Scientist: The site on this toxin, from an Actinomycetes bacterium, mixes arginines and histidines with acidic groups and exposed hydrophobic side chains. How does a minibinder satisfy the charges while covering the greasy patches?

Target: MSTRFNPQPIARGPRRRHQARVQKFSADPVLLAYLDGLAISDSEVPPVVDAVCLAMGVESPRLRFHARRSPYTGATEQPRWWLIDLYGEDRIRSIERDGNRTLPQHGAIRLGRTTTLMTVAHELGHHLVFVLDPLATPAHGRRWVHRFDQAAKKIRALI

Starting binder: MDREEAREILEAVLRRRYGEDVEVEFEDVDDDEIVAAVADGKRFFYDTDSGFVHRLTEDDEAKPIALAASRNNPNLLDYDDDGNPIPE

Colleague: Every structure and outcome here is computed, and none is measured. Each design makes replacements in the incumbent, the best binder so far, and is compared with it.

Scientist: True or false: D30→W with L77→Y changes binding very little.

Colleague: False; predicted binding deteriorates. W30 gains packing on target R69, but L77 lies against the target's helical Y87 and I95, whereas Y77 only grazes Y87. The ring may fit there less well than leucine.

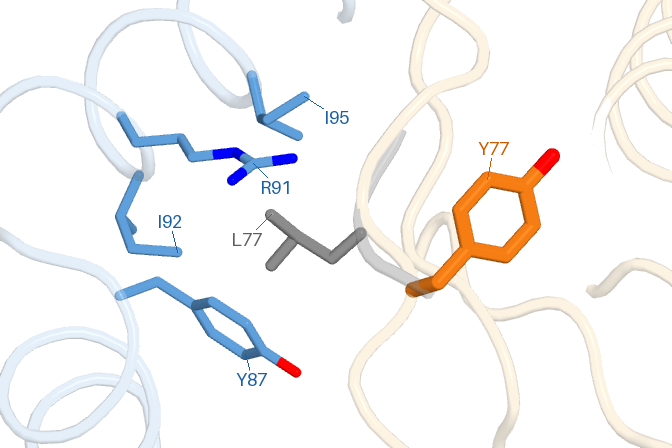
L77→Y beside target Y87, R91, I92 and I95, with the old side chain gray, the new orange and the target blue. In every panel, a dashed line is a polar contact in that particular model; the text follows the consensus of the predictions, so the two can differ.

Scientist: After F52→N and N75→Y, does the binder attach better?

Colleague: No, it is predicted to attach less well. Strand residue 52 gives up its packing on target E77. Loop residue N75 hydrogen-bonds to target R91 and S94, while Y75 finds no lasting contact. Either loss could matter.

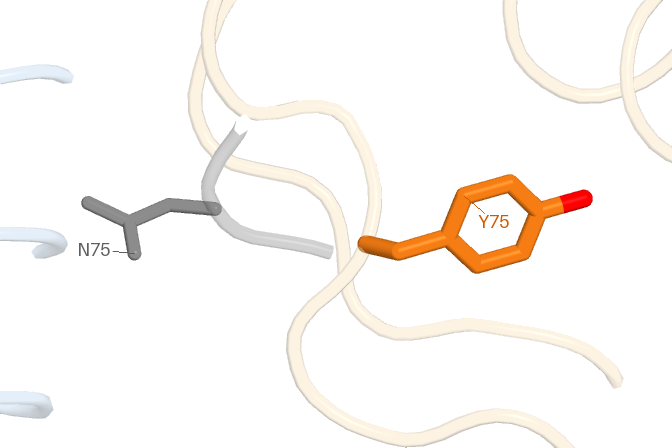
N75→Y, with the old binder laid onto the new pose and no target residue near enough to draw.

Scientist: What do A69→D and S70→D do to affinity?

Colleague: They lower it sharply in the prediction. D69 gains a salt bridge to target R101, but both loop residues now carry negative charge beside target D98, to which S70 had hydrogen-bonded. Repulsion is a likely cost.

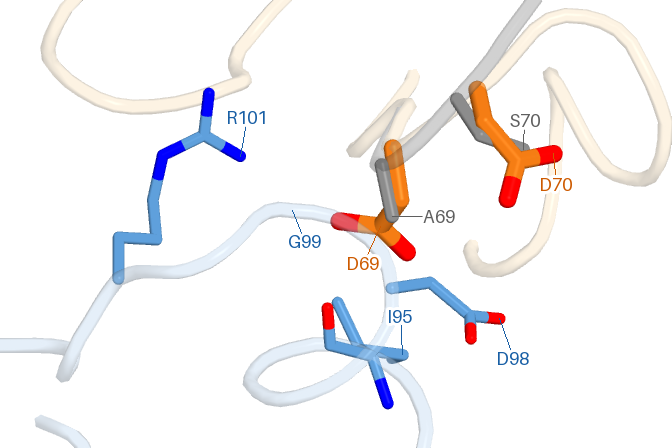
A69→D and S70→D near target I95, D98, G99 and R101.

Scientist: Would I34→Y with N75→Y hurt the binder's grip?

Colleague: Yes, it is expected to weaken. Y34 settles on target P71, which isoleucine only brushed. This time Y75 rests on target R91 and I95, but the hydrogen bonds of N75 are again missing, and packing may not replace them.

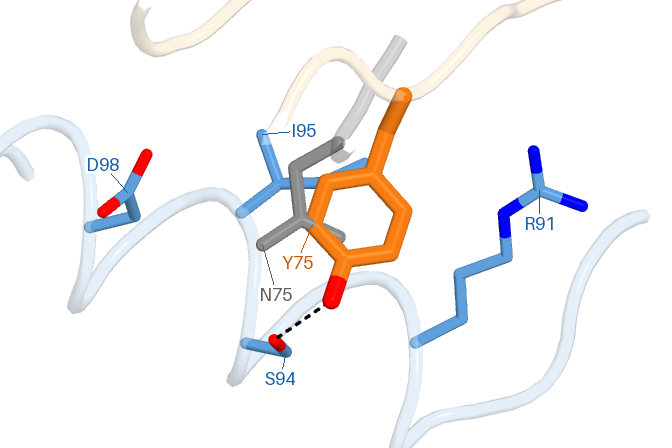
N75→Y with target R91, S94, I95 and D98.

Scientist: True or false: P85→L with E88→Y makes little difference.

Colleague: False; modelled binding deteriorates. L85 covers the same target W82, L86 and Y87 as proline. At the binder's tip, Y88 loses the salt bridge to target R91 and makes no stable contact, so neither replacement gains a partner.

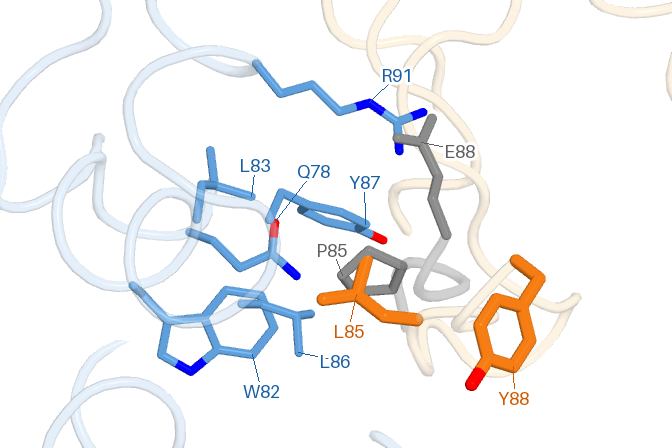
P85→L and E88→Y near target W82, L86, Y87 and R91.

Scientist: Does the binder attach better after E58→K and E61→L?

Colleague: No, it is predicted to attach far less well, with no reliable pose from which to read new contacts. E58 pairs with target R17 and E61 hydrogen-bonds to target H18. Lysine could repel the arginine, and leucine's side chain cannot hydrogen-bond.

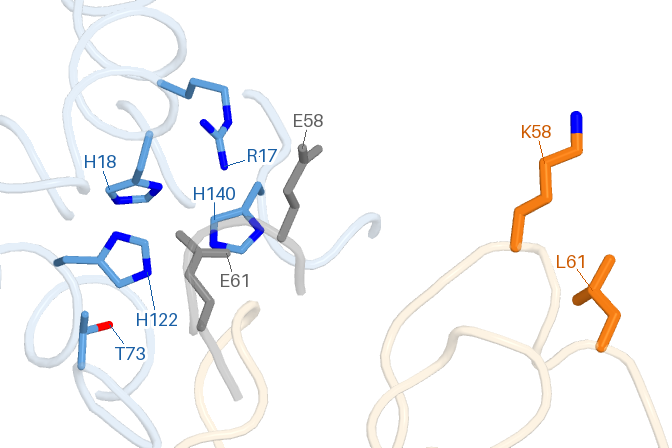
E58→K and E61→L laid onto the earlier design's pose, near target R17, H18, H122 and H140.

Scientist: What happens to affinity with I34→S and E88→D?

Colleague: The computed affinity falls. S34 loses isoleucine's faint touch on target P71 and Y72. The shorter D88 keeps the salt bridge to target R91 but no longer packs against it. These small changes do not clearly explain the drop.

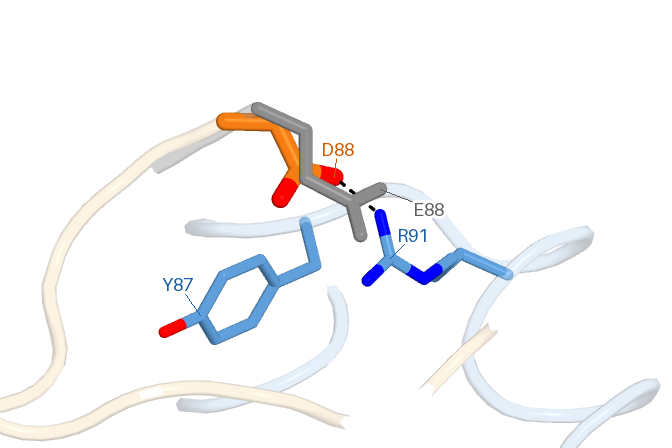
E88→D beside target Y87 and R91.

Scientist: Would S70→N with P85→E hurt the grip?

Colleague: Yes, the prediction is much weaker, and the pose is too uncertain to interpret. I can only infer that asparagine disturbs serine's bond to target D98, or that a charge is unwelcome on the hydrophobic patch under P85.

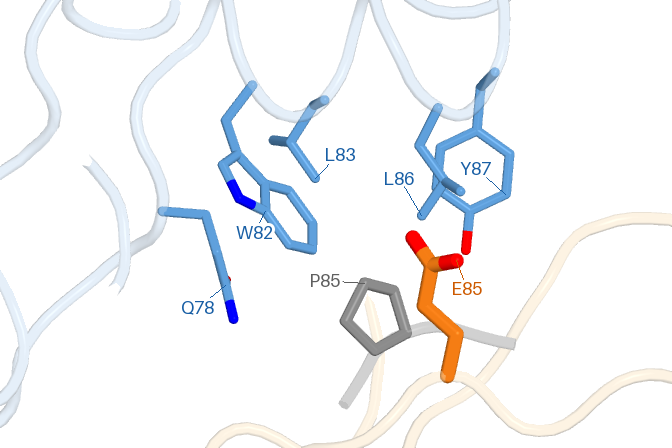
P85→E laid onto the earlier design's pose, near target W82, L83, L86 and Y87.

Scientist: True or false: F45→M with L77→V leaves binding much the same.

Colleague: False; predicted binding worsens. M45 still lies on target Y72, as phenylalanine did. The shorter V77 keeps target Y87 but loses I95. Together with the tyrosine variant, this suggests leucine's shape suits spanning the pair.

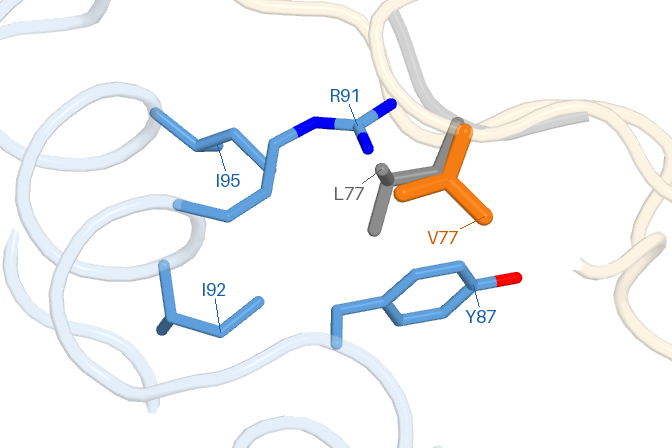
L77→V with target Y87, R91, I92 and I95.

Scientist: After D31→Q and A68→M, is attachment better?

Colleague: No, it is predicted to be poorer. Q31 loses aspartate's hydrogen bond to target H66, and its backbone partner shifts from target A67 to R68. M68 reaches target I95, E96, R101 and L103, far beyond alanine, but binder L67 leaves I95 and binder A69 leaves D98. The added bulk may displace its neighbours.

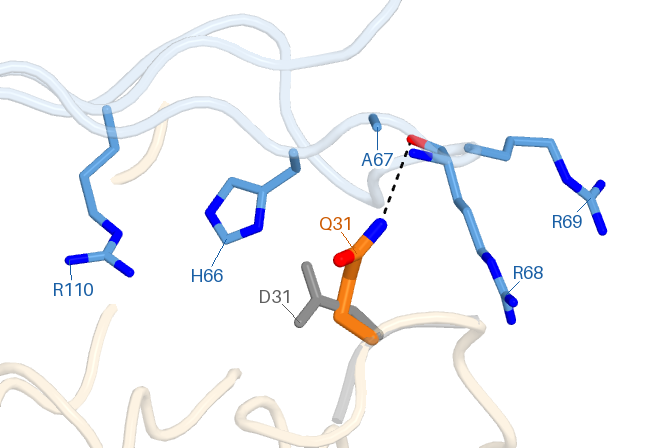
D31→Q near target H66, A67, R68, R69 and R110.

Scientist: How do S50→W and A69→E affect affinity?

Colleague: They lower the modelled affinity greatly. W50 spreads over target R62, R64, P104, A108 and R110, but forfeits serine's hydrogen bond to target E77. E69 pairs with target R101 while placing an acid beside D98. Broader contact apparently fails to repay these polar costs.

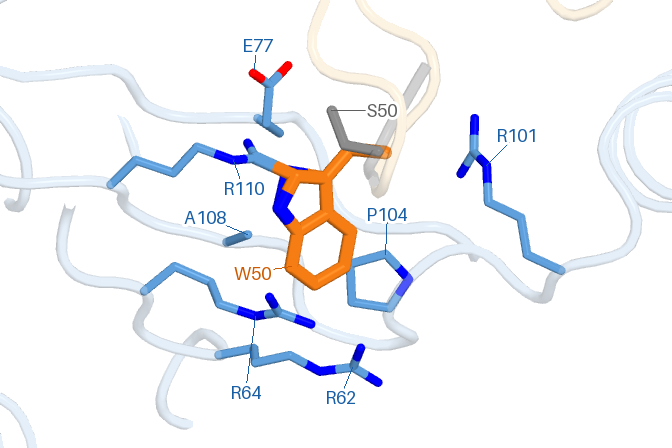
S50→W among target R62, R64, E77, R101 and R110.

Scientist: Would A62→E with A69→N hurt the grip?

Colleague: Yes, severely, by prediction. Strand residue 62 leaves target A75 and hydrogen-bonds to the backbone of target T73 and G74, while binder D60 loses its backbone pairing with T73. N69 adds a bond to the backbone of target I95. It is neutral, so charge at 69 cannot explain this result; both positions may simply need small residues.

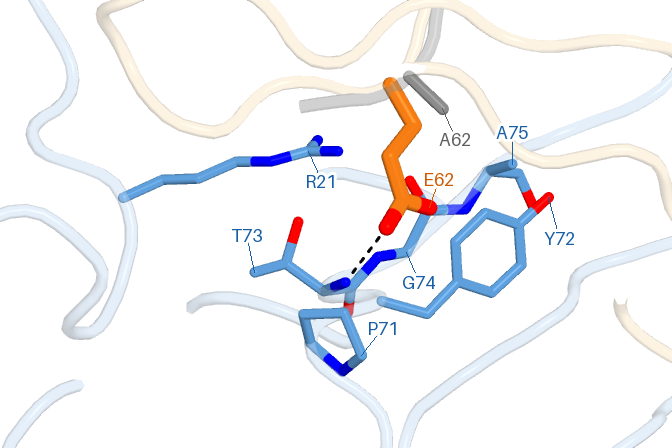
A62→E near target Y72, T73, G74 and A75.

Scientist: True or false: F52→G with L56→A hardly changes binding.

Colleague: False; predicted binding deteriorates greatly. G52 scarcely meets target E77, and A56 loses leucine's contact with target P71 and Y72. Both replacements strip packing from one strand, and glycine may also loosen it.

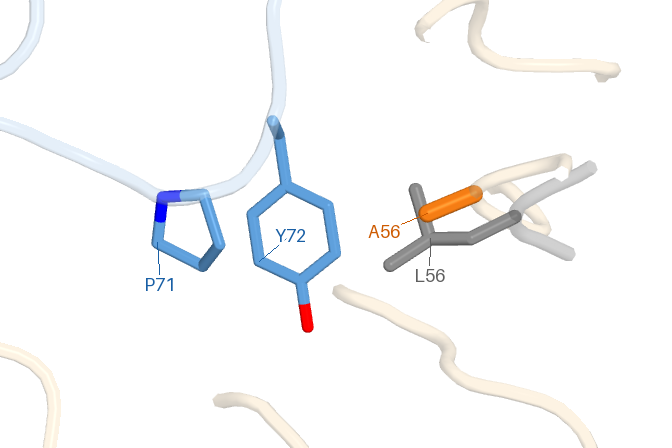
L56→A beside target P71 and Y72.

Scientist: Does the binder attach better after V53→A and L56→V?

Colleague: Yes, it is predicted to attach better, and this design becomes the incumbent. Position 53 has no persistent target contact either way. V56 lets go of target P71 but, unlike alanine, keeps Y72. Valine generally suits strands, though the contacts do not explain the gain.

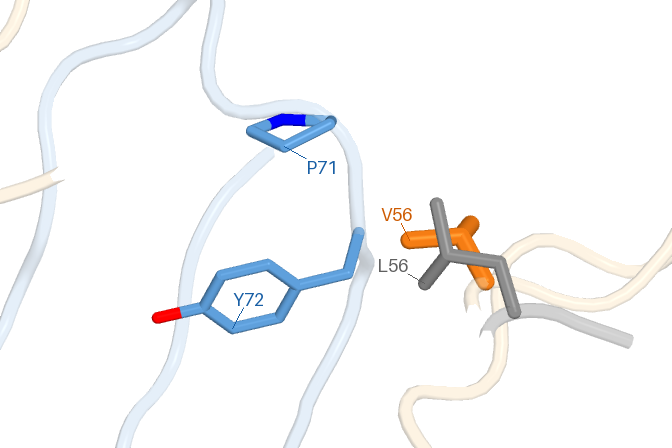
L56→V beside target P71 and Y72.

Scientist: What do E58→D and Y79→F do to affinity?

Colleague: They raise the predicted affinity over the new incumbent, and both are kept. D58 loses the salt bridge to target R17, so that pairing appears dispensable. F79 gives up tyrosine's hydrogen bond to target Q78 but still packs there and now reaches target L83 and Y87. Shedding the hydroxyl plausibly lets the ring nestle into this hydrophobic patch, although its effect is not isolated.

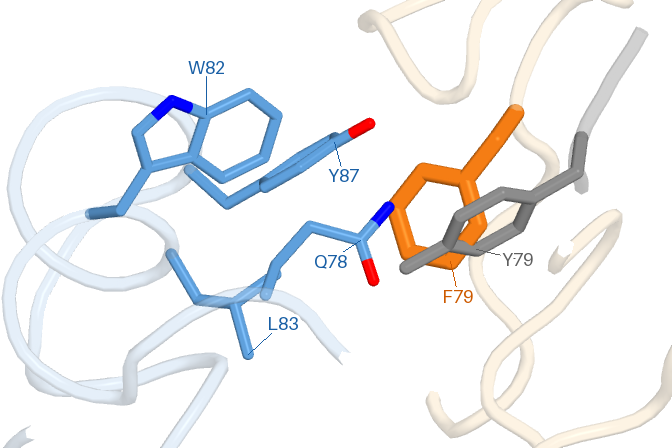
Y79→F with target Q78, W82, L83 and Y87.

Scientist: Which design is best overall?

Colleague: The one carrying V53→A, L56→V, E58→D and Y79→F. It is predicted to bind far better than the start, with a confidently modelled interface.

Final binder: MDREEAREILEAVLRRRYGEDVEVEFEDVDDDEIVAAVADGKRFFYDTDSGFAHRVTDDDEAKPIALAASRNNPNLLDFDDDGNPIPE

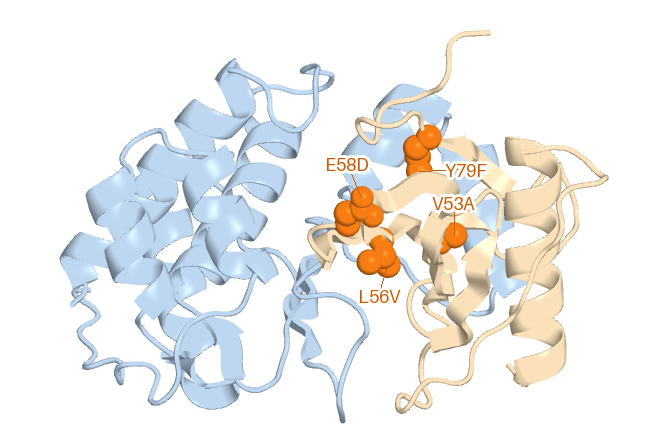
The whole final complex, with the target pale blue, the binder pale orange and side chains that differ from the start as orange spheres.

Scientist: So what does this target want from a binder?

Colleague: The predictions favor hydrophobic binder residues against the target's helices: L67 on I95 and L103, L77 on Y87 and I95, F79 on L83 and Y87, and P85 on W82 and L86. Binder F45 covers target Y72 and F52 lies on target E77, while binder D60 and A62 pair with the target backbone at T73 and G74.

They also favor well-placed polar groups. In the final model, binder D47 and D49 meet target R64, and E61 bonds to target H122, H126 and H140. Small, neutral S50, S70 and N75 hydrogen-bond to target E77, D98 and S94, respectively.

Since replacements come in pairs, the cautions are inferences: avoid acids beside target D98, bulk at binder positions 50, 62, 68, 69 and 75, and stripping the side chains from 52 and 56. The predictions favor a close fit that preserves neighbouring hydrogen bonds over a larger side chain that merely touches more.